Biochemist: What is the target, and where does the binder sit?

Structural biologist: It is an HPt domain-containing protein from Bacteriovoracales. The binder, a nanobody, is modelled against a mostly helical surface that mixes hydrophobic and charged side chains. The structures are computed, and every effect comes from comparing predicted interfaces rather than from measurement.

Biochemist: The target sequence is: MEKSLNSHIQKLLPKFKESKKTEINYLLPKIATMQENELRQVLHKMAGSFSCYNFLKIGASLKAFEVDQDLDSKRHLVKKTLEEVLTEL

The starting nanobody is: EVQLVESGGGLVQPGGSLTLSCAASGFTFSSYNMAWYRQAPGKKRELVAYITKDGLAAYMKSVKGRFTISRDNAKNSVYLQMNSLRAEDTAVYYCAASKIMAGNDYWGQGTLVTVSS

Predicted starting complex, target first:
Amino acid sequence: MEKSLNSHIQKLLPKFKESKKTEINYLLPKIATMQENELRQVLHKMAGSFSCYNFLKIGASLKAFEVDQDLDSKRHLVKKTLEEVLTEL
Amino acid sequence: EVQLVESGGGLVQPGGSLTLSCAASGFTFSSYNMAWYRQAPGKKRELVAYITKDGLAAYMKSVKGRFTISRDNAKNSVYLQMNSLRAEDTAVYYCAASKIMAGNDYWGQGTLVTVSS
């Protein structure tokens, strides 16, 4: 049986999902042209928030991009990943 | 009938290596994200590594640099190469598949990895 903490997170989950959908939709058209350090900062914050809400694979995925030394060449993969996250939320 | 069958577990000394394999059937493998989880006795099951259908790999912090996840869509298989093994890596390792990144649709039965001198 799930703990009360999981029940509390479930209650907040719809608002979290809507907030993240809005954030991702705002980000998507900017990914290709954002400054690389700005993109890393956004990925860092987003990875943390997804991990807090127990979306561990999403969080790990975004963290992997944030720390990738070749992030600039993988912006199309960042965009594709965030588009897939939108369909899953 | 969906099946995920793990293999490659066993007993190994600290510093050793193992390769885990997971053979999948009963679904369109190339459309699924694949993951390895592990569960040590008395602990929660935890994500170790995953690989998306598009080849993006991610790792938990404690295994990054030591473990490598890969997939072969032609063989319907996902792999976990485990190097520099430590006692804390001792666990039952599970293969999981999901079409939705946020959840897991299918699970294997697990393969035991024991790291002990």

Numbering is sequential along each chain, with no antibody scheme. In the binder's CDR2, L56 rests against target S61 and F65. Is predicted binding lost with L56S?

Structural biologist: Yes, it declines, and the variant has no reliable pose. Serine is probably too small and polar to cover the target's phenylalanine as leucine does.

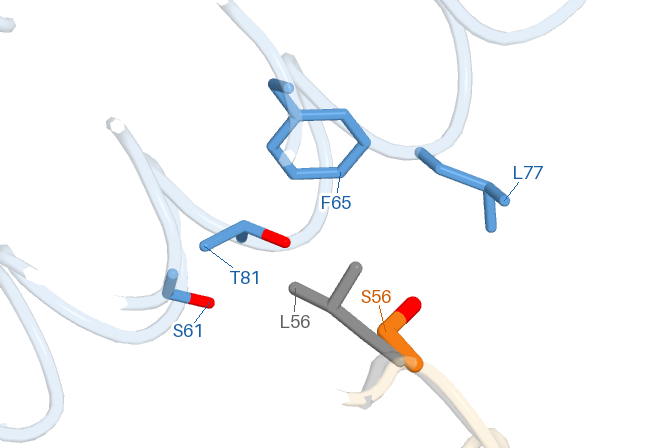
L56S overlaid on the earlier pose, with the old side chain gray, the new one orange, and target S61, F65, L77 and T81 blue. In every panel, a dashed line is a polar contact in that particular model; the text goes by what most predictions agree on, which may be fewer bonds.

Biochemist: K53 in CDR2 forms a salt bridge with target E84. Is the K53I variant expected to bind worse?

Structural biologist: Yes, worse. Isoleucine cannot pair with the carboxylate, which may be the cost, though the binder's placement becomes too uncertain to tell.

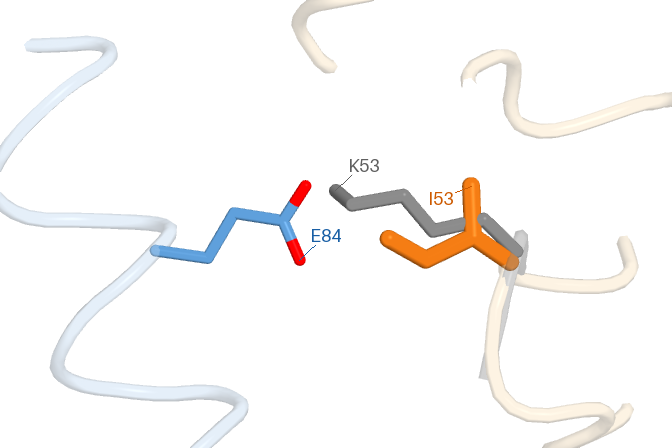
K53I overlaid on the earlier pose, with target E84.

Biochemist: K99 in CDR3 only grazes target E84. Will the target be bound less tightly after K99P?

Structural biologist: Yes, less tightly in the prediction, with no convincing pose. There is little contact to lose, so I suspect proline's constrained backbone distorts the loop.

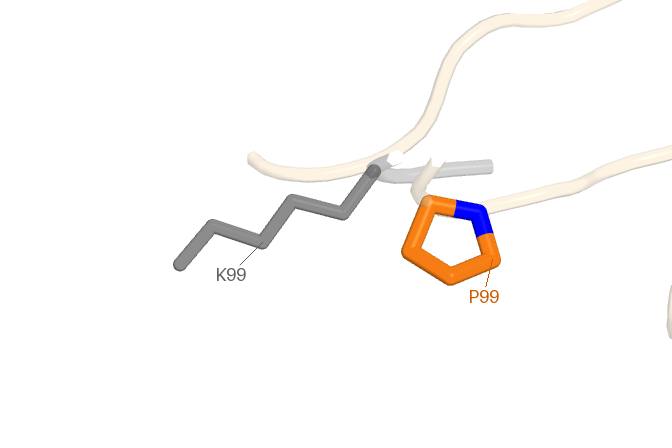
K99P, with no target residue near enough to draw.

Biochemist: T52 in CDR2 makes no consistent target contact. Would T52R hurt the binder's grip?

Structural biologist: No, it is predicted to improve it greatly. Arginine packs against target T81 and hydrogen bonds to it, apparently spanning a gap that threonine cannot. The gain comes even though binder Y50 loses its hydrogen bond to target S61, and binder D54 its salt bridge to target K80. This variant becomes the current lead.

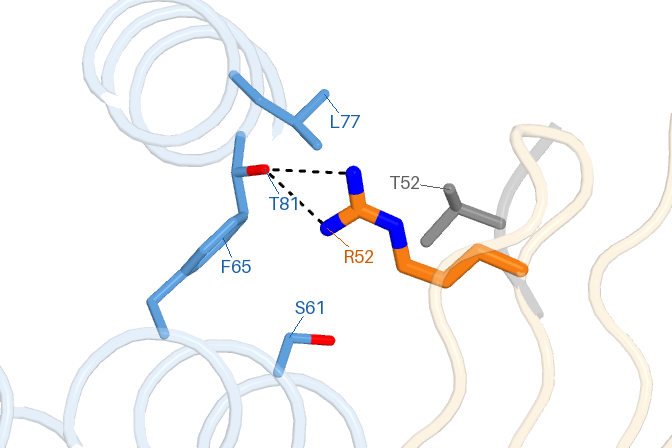
T52R, with target S61, F65, L77 and T81.

Biochemist: G103 in CDR3 hydrogen bonds through its backbone to target K57. Up, down, or flat: predicted binding after G103Y?

Structural biologist: Down. That bond survives, and binder L56 gains contact with target A64, so the contacts don't explain it. The loop may need glycine's flexibility.

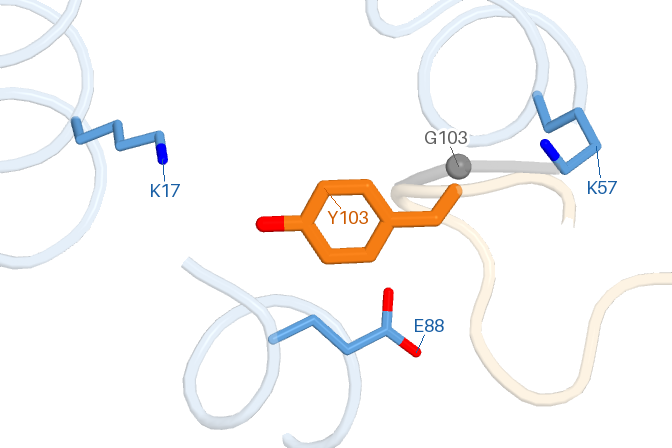
G103Y, with target K17, K57 and E88.

Biochemist: I100 in CDR3 lies against target E88. How would binding shift with I100K?

Structural biologist: It is predicted to strengthen. Lysine lies against the same glutamate. No salt bridge appears, but a positive side chain plausibly suits that acidic neighbour better. Although binder A102 loses contact with target F55, I100K joins T52R in the current lead.

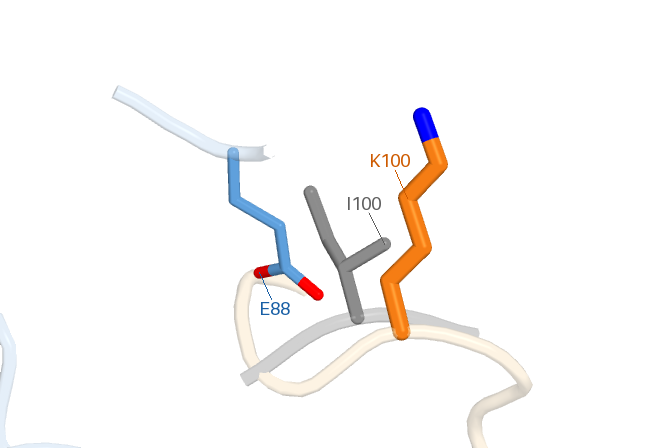
I100K, with target E88.

Biochemist: A58 in CDR2 sits against target A60. Is binding lost with A58E?

Structural biologist: Yes, predicted binding declines sharply. The glutamate merely brushes target A64. Binder A102 regains target F55, but binder R52 stops packing against target T81, and binder L56 leaves target S61 and F65. A larger, charged residue in this snug spot probably pushes CDR2 away.

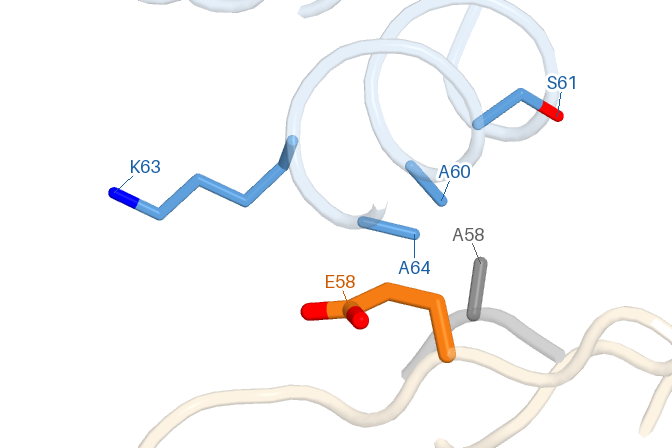
A58E, with target A60, S61, K63 and A64.

Biochemist: Y50 in CDR2 leans on target K57. Is the Y50S variant going to bind worse?

Structural biologist: Yes, it is predicted to be worse. Serine still touches that lysine and binder A102 regains target F55, but binder M101 loses its backbone hydrogen bond to target K57. The broad ring may support the lysine better than a small side chain can.

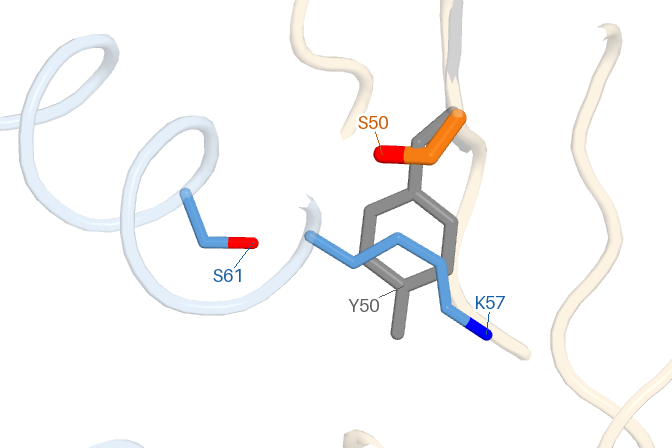
Y50S, with target K57 and S61.

Biochemist: Binder A57, in CDR2, hardly reaches target A64. Will the target be held less tightly after A57F?

Structural biologist: Yes, less tightly, as modelled. Phenylalanine makes the same marginal contact, so its bulk seems to add little. Again binder A102 picks up target F55 while binder M101 loses its bond to target K57.

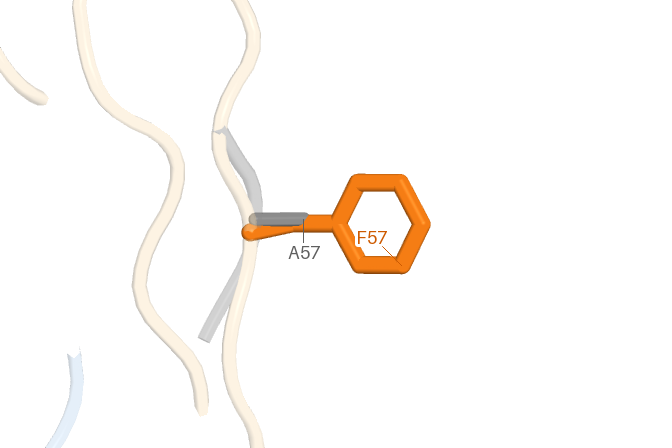
A57F, with no target residue near enough to draw.

Biochemist: N104 in CDR3 hydrogen bonds to target K57. Would N104S hurt the grip?

Structural biologist: No, predicted binding holds about steady. Serine makes that hydrogen bond too, which may suffice, even though binder M101 loses its own bond to the lysine. The current lead keeps N104.

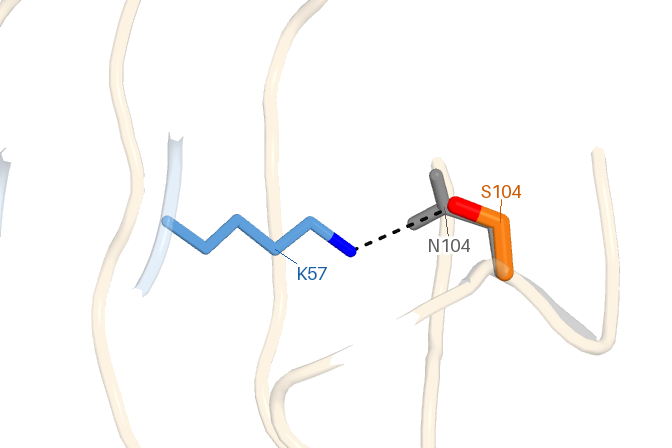
N104S, with target K57.

Biochemist: Back to binder Y50, resting on target K57. Up, down, or flat: predicted binding after Y50E?

Structural biologist: Far down. Yet glutamate keeps the packing, forms a salt bridge with target K57 and hydrogen bonds to target S61. Elsewhere, contacts shift as with Y50S. The new bonds probably cannot repay losing the ring and stripping water from a carboxylate.

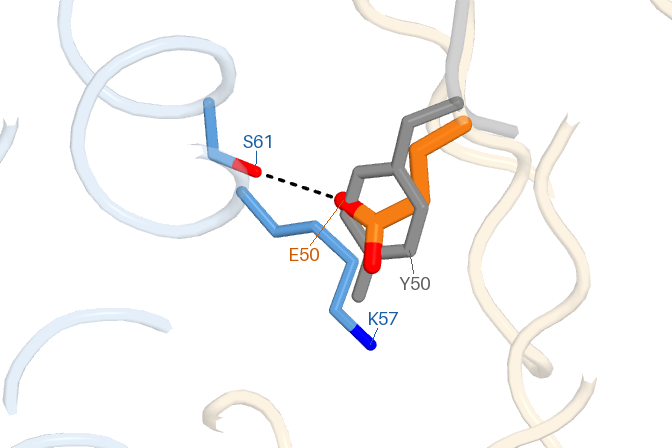
Y50E, with target K57 and S61.

Biochemist: D54 in CDR2 now just skims target L77. How would binding shift if the binder took on D54V?

Structural biologist: It would likely weaken, by the prediction. Valine finds no stable contact despite the nearby leucine. Binder R52 gains a salt bridge to target E84, and binder L56 trades target S61 for L77. Perhaps aspartate helps maintain the loop's shape.

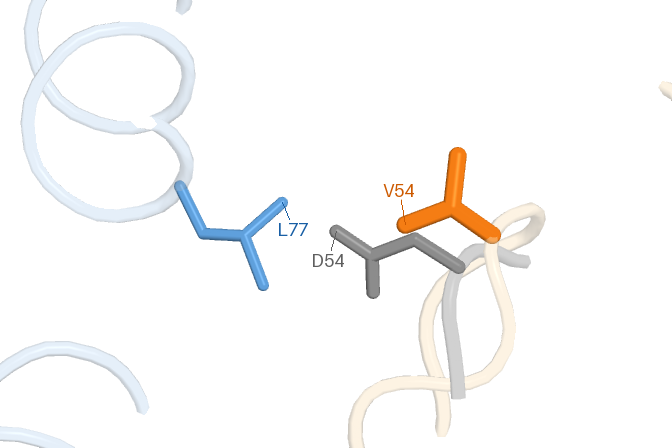
D54V, with target L77.

Biochemist: A102 in CDR3 makes a backbone hydrogen bond to target E88. Is binding lost with A102W?

Structural biologist: Yes, computed binding declines. Tryptophan spreads over target F55, I58, E88 and L89, and binder K53 pairs with target E84. However, the backbone bond to target E88 disappears, as does binder M101's to target K57. The bulky ring may unseat the loop.

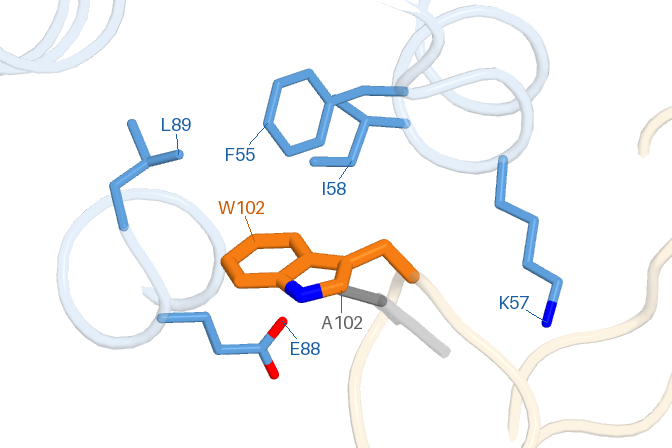
A102W, with target F55, K57, I58, E88 and L89.

Biochemist: Binder R52 packs against target T81 and hydrogen bonds to it. Is the R52L variant expected to bind worse?

Structural biologist: Yes, far worse. Leucine only grazes target S61 and T81. Binder K53 gains a salt bridge to target E84, but binder M101 stops packing there. Like threonine, leucine seems to lack the long reach and polar tip this position needs.

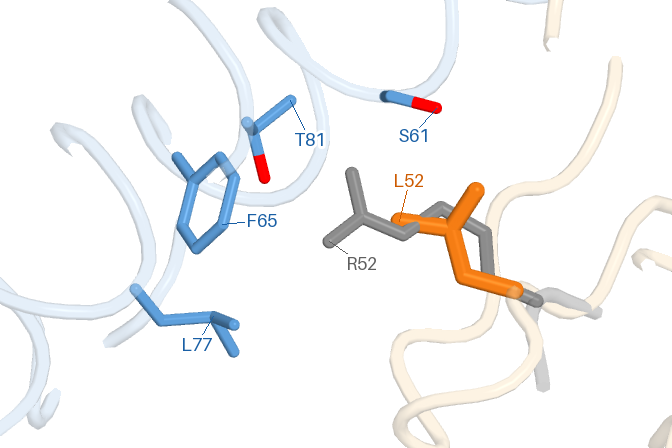
R52L, with target S61, F65, L77 and T81.

Biochemist: Suppose binder Y50, against target K57, becomes asparagine. Will the target be bound less tightly after Y50N?

Structural biologist: Yes, much less tightly in the prediction. The lysine contact remains and binder A102 regains target F55, but binder L56 loses target S61. Serine, glutamate and asparagine all fall short here, suggesting that tyrosine's aromatic bulk matters.

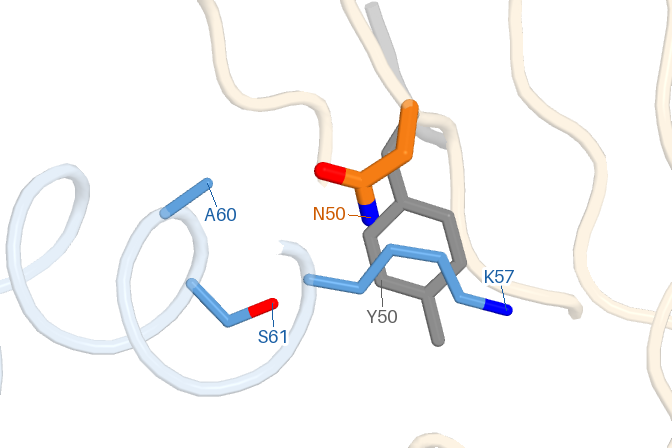
Y50N, with target K57, A60 and S61.

Biochemist: Y59 in CDR2 has no lasting target contact. Would Y59V hurt the grip?

Structural biologist: No, modelled binding stays about level. Valine doesn't engage the target either, which probably explains the tolerance, although the binder's framework L47 loses contact with target K57. The current lead keeps Y59.

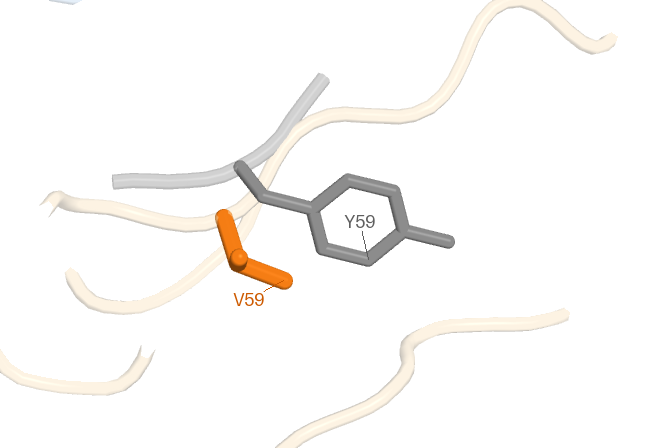
Y59V, with no target residue near enough to draw.

Biochemist: M101 in CDR3 touches target I58, T81 and E84, and its backbone bonds to target K57 and E88. Up, down, or flat: predicted binding after M101H?

Structural biologist: Up. Histidine nestles among target I58, E84, V85 and E88. It gives up target T81 and K57, keeps the backbone bond to target E88 and adds a hydrogen bond to target E84. A polar ring seems well matched to this partly hydrophobic, partly acidic patch. The replacement enters the current lead.

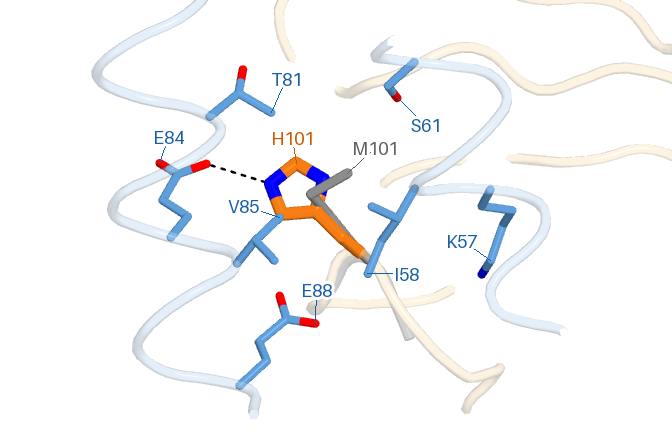
M101H, with target residues including I58, E84, V85 and E88.

Biochemist: A35 in CDR1 makes no regular target contact. How would binding shift with A35Y?

Structural biologist: It is predicted to weaken greatly. Tyrosine reaches target K57, while binder Y50 gains packing against target A60 and S61 and a hydrogen bond to the latter. But binder L56 loses target S61, and binder H101 stops packing against target E84. The extra bulk may force a poorer overall fit.

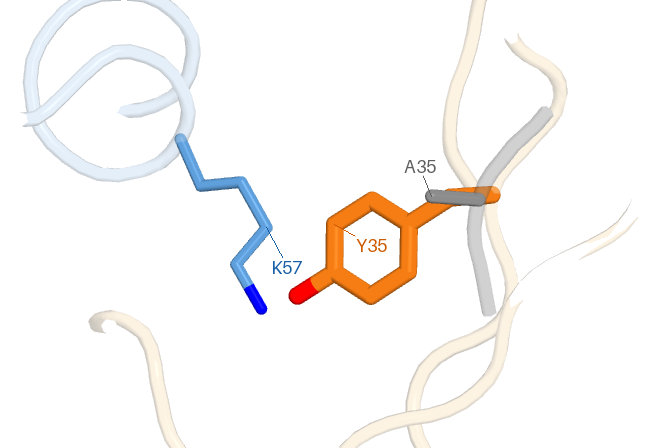
A35Y, with target K57.

Biochemist: Which design comes out best overall?

Structural biologist: The one carrying T52R, I100K and M101H. It is predicted to bind far better than the start, with a confidently modelled interface. Its sequence is: EVQLVESGGGLVQPGGSLTLSCAASGFTFSSYNMAWYRQAPGKKRELVAYIRKDGLAAYMKSVKGRFTISRDNAKNSVYLQMNSLRAEDTAVYYCAASKKHAGNDYWGQGTLVTVSS

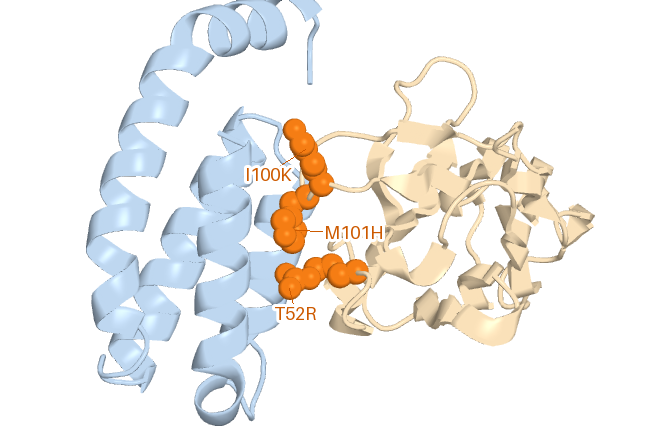
The final complex, with the target pale blue, the binder pale orange, and the side chains from T52R, I100K and M101H as orange spheres.

Biochemist: So what does this target want from a binder?

Structural biologist: The predictions favor an interface carried by CDR2 and CDR3. In CDR2, that means a long hydrogen bond donor, R52, reaching target T81, aromatic Y50 against target K57, hydrophobic L56 over target F65, and small A58 beside target A60. Binder K53 and D54 fare better than the hydrophobic replacements tried.

In CDR3, they favor positive K100 and the polar ring of H101 by the target's acidic E84 and E88. Binder A102 and G103 are best left small, with their backbones bonding to target E88 and K57 respectively, while asparagine or serine serves at binder position 104.

They disfavor proline at binder position 99, a bulky acid at 58, and large aromatics at 35, 57, 102 or 103. Added contacts, even salt bridges, are no guarantee of better predicted binding when the existing fit is disturbed.